# Design review: a nanobody against a Synechococcus elongatus FecR domain protein

Target, from the FecR protein domain-containing protein: MWRAIAVASLVLTACAPTQQLQAEIQEVATSPVFASQPNQAEQPASEGTVVIQGGQIRTESPGKAQIQLSDGLQFRLGGNALLKIEPELQLDRGQIIAWLTPNQKRDRPLQIRTPTATAAIRGTTVFIEQTETQTLILSWEGQVEVQLPSGVTTQLTSGQLVRLRPGQTTLPTPERLSRPAAEQRFQRSLLLNGFATPMETLPEIRRQLLGLS

Starting nanobody (VHH): QVQLVESGGGLVQAGGSLRLSCAASRRTDDFFRMAWFRQAPGKEREFVAKILWSNGGTTYGDSVKGRFTISRDKGKNTVYLQMDSLKPEDTAVYYCAAKERTYVVVPKSDYDYWGQGTQVTVSS

The two are predicted to dock like this:
Amino acid sequence: MWRAIAVASLVLTACAPTQQLQAEIQEVATSPVFASQPNQAEQPASEGTVVIQGGQIRTESPGKAQIQLSDGLQFRLGGNALLKIEPELQLDRGQIIAWLTPNQKRDRPLQIRTPTATAAIRGTTVFIEQTETQTLILSWEGQVEVQLPSGVTTQLTSGQLVRLRPGQTTLPTPERLSRPAAEQRFQRSLLLNGFATPMETLPEIRRQLLGLS
Amino acid sequence: QVQLVESGGGLVQAGGSLRLSCAASRRTDDFFRMAWFRQAPGKEREFVAKILWSNGGTTYGDSVKGRFTISRDKGKNTVYLQMDSLKPEDTAVYYCAAKERTYVVVPKSDYDYWGQGTQVTVSS
């Protein structure tokens, strides 16, 4: 009679072993950058620091860093950013560029949540800026799904962006960067440039947005 | 405690090639990066190349870029340096170095372990 309840308990045991997400700081391109483990005070970050799930990485301008997640996502953080290391990364403010290694396949998309929206990626390069008044989400290359808390979604393709206000319940039609605007943003981006480690998806960005190289 | 043991050094003619190896005394699961440095007599130690352990990303010193290749074999706990188009100026003792990942958020030195070095001599 209650035998199905015991079987359900066994199923829970079979699903238990999920590794905690870890974030390895691979390059501090410019200071200051800070990190904290869960429930610990923050300290200046150094290369080789691993922040476990529940921890945070913070930047103060001009500070910027590149981080590798244990699930294969790579990202760069800057612009007075605050990022919480969670299964859905939580960007409370600042700037992030995130990507997956080219040819890396994923069945489940990686998600970056902001106060306004969630961006989901599979094999793309996305830029997100979160300020007090706006969320900007740009696909540098590939498809990015943007979802509001209301459940409505839109897709961005290479060179498309959306600008969202806090509490917005509808999604605008994505804008597309002109080639001159894309070139200027590319050249001026300190997150695309300004690191010693080459960004793996940079050639694809150039091809899709700038026409070649 | 980790020991790093370099091998593959020796005498080679200019224009020739050598392959250095550096083996760690234990599994490298907790490594952040490994690197090669070199020091010629009367000179300061010079960065040659580094490789990030997790994703294989590489960085090279300007004097060796295009001629040297760093690679890793995680299963053998080993980093390699392929040196091609060798010049007399490449003559030095080559050192392997490694840094572990840390969960303590404090400033630390760039490398935790150093090998004893292997001599490379490039003759004219």

The site spans target strands carrying Q22, E24, Q26, G48, V50 and Q68, along with loops around E47 and T197. The binder's CDR1 starts against target E47 and its neighbours, CDR2 lies by Q26, and CDR3 pairs with the backbone of G48 and V50. Numbering is sequential along each chain, not by an antibody scheme. All structures and binding outcomes here are computed, not measured.

## Step 1: F32→H

In CDR1, F32 rests against target E24, Q26, E47 and G48. Histidine scores about level with it, so the starting design remains the parent, the best design so far. H32 keeps those contacts and adds hydrogen bonds to the target backbone at I25 and Q26. Binder S54 loses its bonds to target E24 and Q26, so gains and losses may cancel.

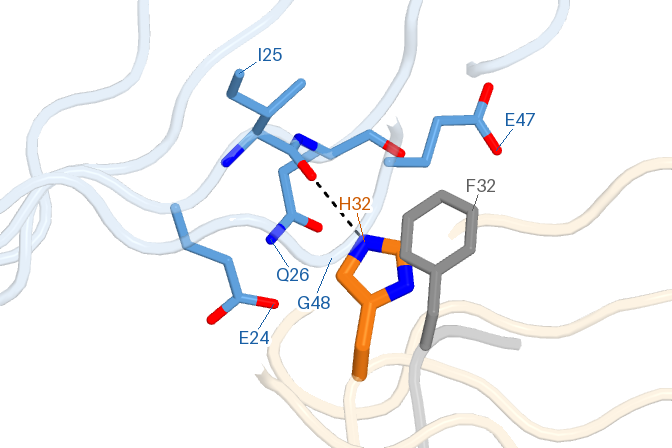
F32→H, with the old side chain gray, the new one orange, and target E24, I25, Q26, E47 and G48 blue. Here and below, any dashes link polar atoms that lie close in one sampled model; the discussion ignores those that don't recur across predictions.

## Step 2: G57→L + T102→S

G57 in CDR2 has no lasting target contact, while T102 in CDR3 pairs backbone to backbone with target G48 and V50. The variant is a better predicted binder and becomes the parent. L57 reaches target T197 and E200, and S102 preserves the pairing. The added packing may help, though this step alone cannot divide the credit.

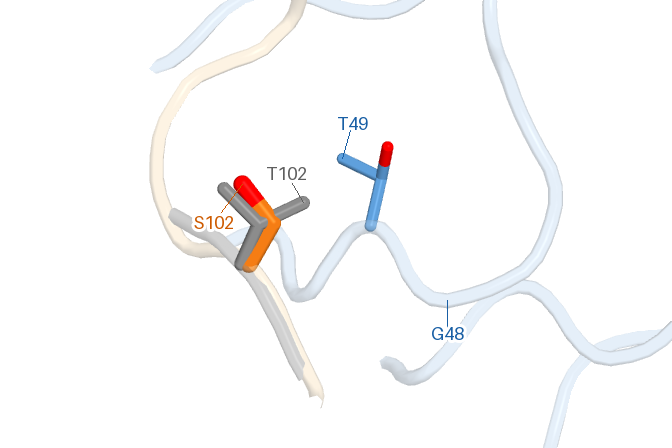
T102→S beside target G48 and T49.

## Step 3: L52→F + T59→I

Both positions are in CDR2, where L52 touches target Q26 and T59 touches target A196. The pair comes out ahead in the prediction and is carried forward. Each new side chain keeps its old partner and adds target T197, which binder L57 gives up. Together, the larger nonpolar groups probably cover this loop more fully.

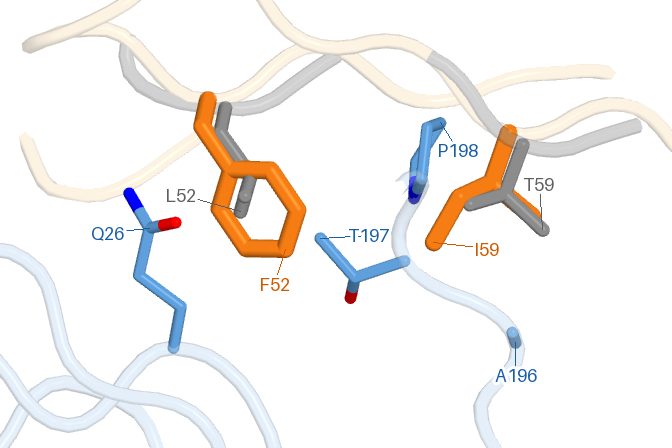
L52→F + T59→I with target Q26, A196, T197 and P198.

## Step 4: L57→H + R101→L

L57 lies against target E200. R101 in CDR3 forms a salt bridge with target E24, hydrogen-bonds to Q22 and leans on V50. This variant scores far below the parent. The binder shifts, leaving H57 on target T197 and L101 only grazing target S70, and several CDR2 contacts disappear. Losing arginine's polar interactions is a plausible cause.

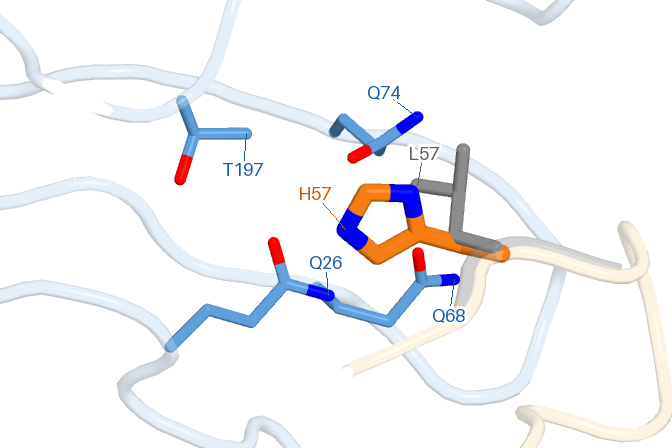
L57→H near target Q26, Q68, Q74 and T197, with the old binder superposed on the new pose.

## Step 5: F32→Y + K50→R

F32 sits among target E24, Q26, E47 and G48, while K50 in CDR2 just brushes E47. The result is a much poorer predicted binder. Y32 retains the packing and adds a hydrogen bond to the backbone of target Q26, and R50 finds no steady partner. These contacts do not explain so large a drop.

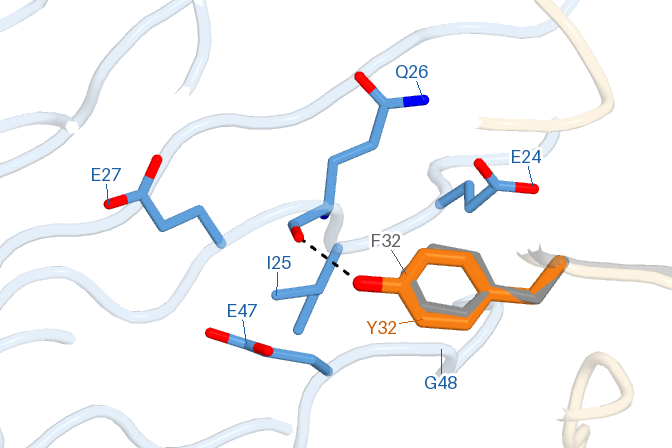
F32→Y among target E24, Q26, E47 and G48.

## Step 6: V105→H + V106→T

In CDR3, V105 contacts target A35, Q37, Q43 and T49, and V106 skims target S46. The prediction is essentially a tie, and the parent stays. H105 hydrogen-bonds to target Q43, P44 and S46, while T106 remains peripheral. The new polar contacts may simply offset the lost packing.

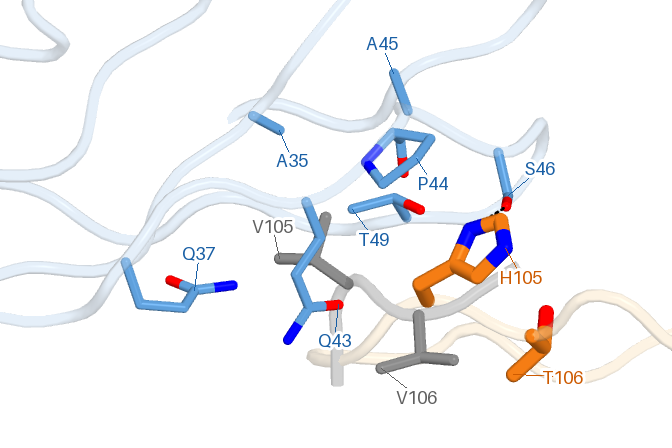
V105→H + V106→T with target A35, Q37, Q43, P44, S46 and T49.

## Step 7: F32→I + Y103→E

F32 covers the target patch around Q26 and E47. Y103 in CDR3 lies on target Q22, V50 and I52, hydrogen-bonding to Q22 and, through its backbone, to Q37. The variant is far inferior by the score, and its placement is too uncertain to assign contacts. Removing two aromatic rings probably costs packing, but neither substitution is isolated.

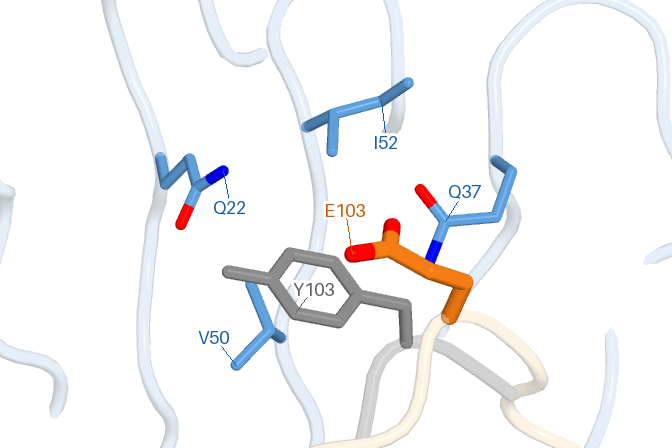
Y103→E with target Q22, Q37, V50 and I52.

## Step 8: R33→H + S102→Y

R33 in CDR1 makes a salt bridge with target E47, and S102 pairs with the target backbone at G48 and V50. The design falls far behind in the prediction, and no reliable binding mode emerges. Histidine, shorter and mostly neutral, may lose the salt bridge, or tyrosine may crowd the paired strand.

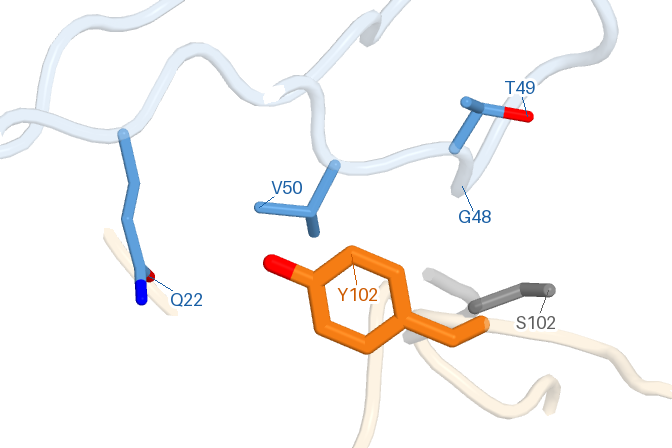
S102→Y, laid onto the parent's pose, near target Q22, G48, T49 and V50.

## Step 9: L57→K + Y103→E

L57 touches target E200, and Y103 spans target Q22, V50 and I52. This combination scores far below the parent and cannot be placed with confidence. It shares Y103→E with step 7, which suggests, without proving it, that a carboxylate is ill suited to the target's nonpolar V50 and I52.

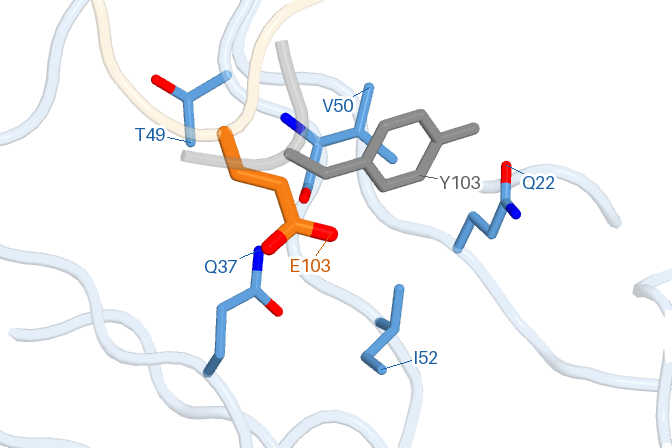
Y103→E, laid onto the parent's pose, near target Q22, Q37, V50 and I52.

## Step 10: L57→T + R101→Y

L57 meets target E200, while R101 engages target Q22, E24 and V50. Replacing both gives a much poorer predicted binder. T57 moves to target P198. Y101 still reaches target E24 and V50, but without the salt bridge or the bond to Q22, and CDR2 loses hydrogen bonds to target Q26. A neutral hydrogen bond to E24 may be a weak replacement for a charge pair.

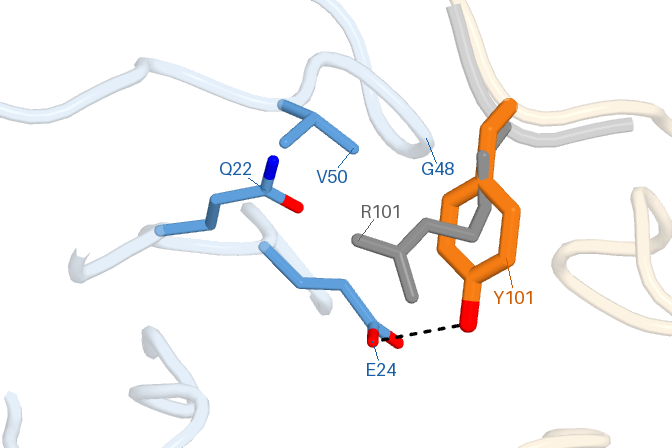
R101→Y with target Q22, E24, G48 and V50.

## Step 11: S102→T

This substitution restores the starting residue where S102 pairs with target G48 and V50. It is inferior by the score, implying that serine contributes to the gain in step 2. T102 keeps the pairing and even adds contact with target T49, so the contacts do not explain the loss. Its branched side chain may fit less comfortably against the strand.

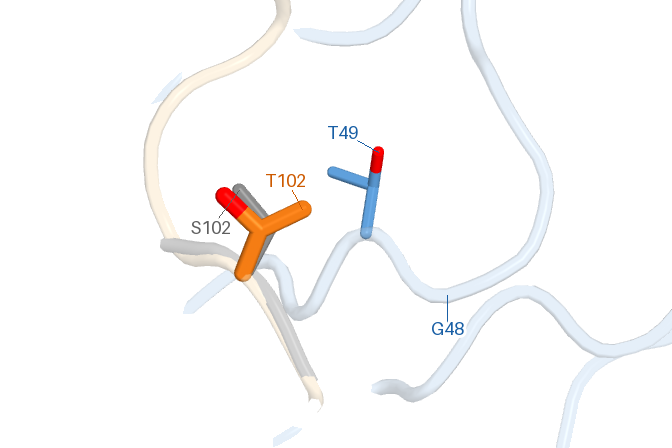
S102→T beside target G48 and T49.

## Step 12: Y103→H

Y103 covers target Q22, V50 and I52 and hydrogen-bonds to Q22. Histidine comes out behind in the prediction. It holds target V50 and the backbone bond to Q37 but loses Q22 and I52. Like glutamate, it probably offers too little nonpolar surface and reach for this patch.

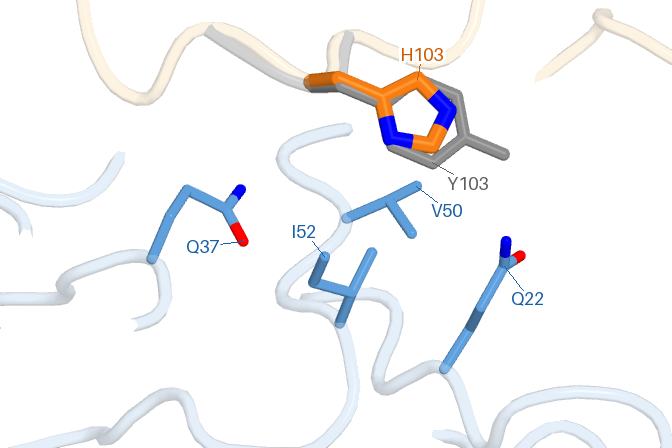
Y103→H with target Q22, Q37, V50 and I52.

## Step 13: V106→G

V106 makes only glancing contact with target S46. The glycine variant scores above the parent and replaces it. The backbone of G106 hydrogen-bonds to target S46 and the backbone of P44, and binder K108 settles against S46. Glycine likely lets the loop approach in a way that branched valine and threonine do not.

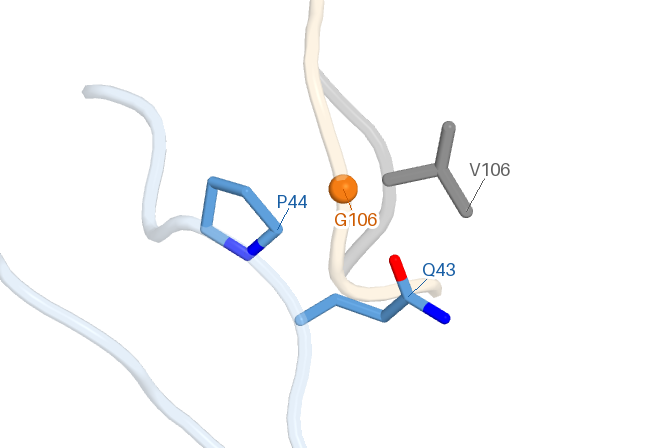
V106→G beside target Q43 and P44.

## Step 14: N55→Y + P107→H

N55 in CDR2 hydrogen-bonds to target Q26 and Q68, and P107 in CDR3 lightly touches target P44 and S46. The pair makes a poorer predicted binder. H107 gains contacts from target S46 through T49, but Y55 loses the hydrogen bond to Q68, and binder S54 loses its bonds to target E24 and Q26. Disruption of this CDR2 network may outweigh the gains.

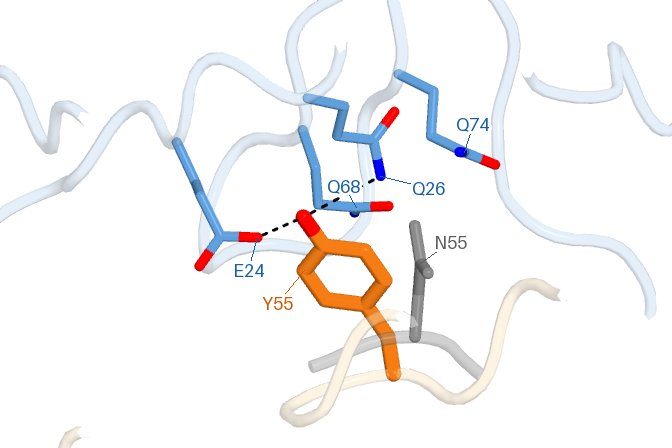
N55→Y with target E24, Q26, Q68 and Q74.

## Step 15: R101→L

R101, which links target Q22, E24 and V50, now changes alone. Leucine scores far below the parent and leaves no dependable pose. Together with steps 4 and 10, this suggests that the position needs arginine's charge and hydrogen bonding as well as its packing.

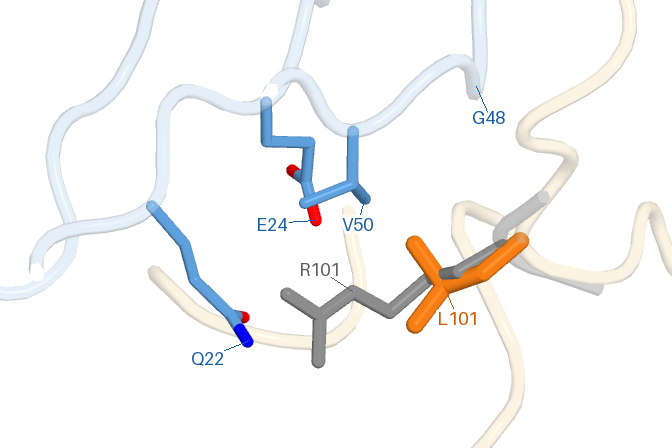
R101→L, laid onto the parent's pose, near target Q22, E24, G48 and V50.

## L52→F + G57→L + T59→I + T102→S + V106→G

The best design carries the substitutions from steps 2, 3 and 13. It is a far better predicted binder than the start, with a confidently modelled interface.

Final sequence: QVQLVESGGGLVQAGGSLRLSCAASRRTDDFFRMAWFRQAPGKEREFVAKIFWSNGLTIYGDSVKGRFTISRDKGKNTVYLQMDSLKPEDTAVYYCAAKERSYVVGPKSDYDYWGQGTQVTVSS

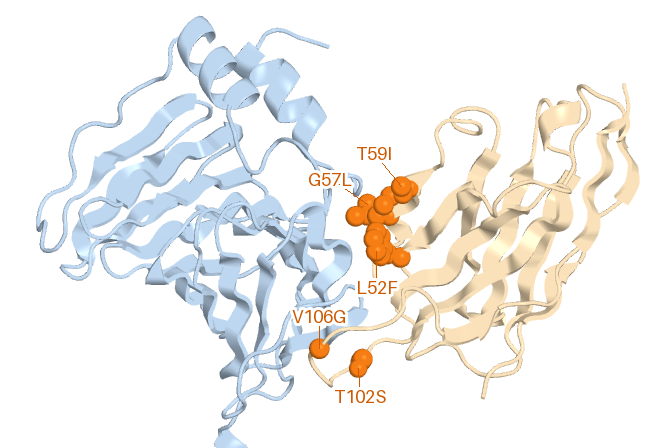
The whole final complex, with the target pale blue, the binder pale orange, and side chains that differ from the start as orange spheres.

## What the target wants

The predictions favor a CDR3 with arginine at 101 against target E24, a small serine at 102 along the paired strand, and tyrosine at 103 across target Q22, V50 and I52. Glycine at 106 lets the backbone bond to target P44 and S46. In CDR2, they favor nonpolar F52, L57 and I59 against the target loop from A196 to E200, with small polar S54 and N55 bonding to target Q26. CDR1 retains R33 opposite target E47 and a ring at 32, where phenylalanine and histidine score alike.

The predictions argue against leucine at binder position 101, threonine at 102 and histidine at 103. Tyrosine at 55, 101 or 102, glutamate at 103, histidine at 33 and F32→Y + K50→R also look unfavorable, although that evidence comes only from paired substitutions.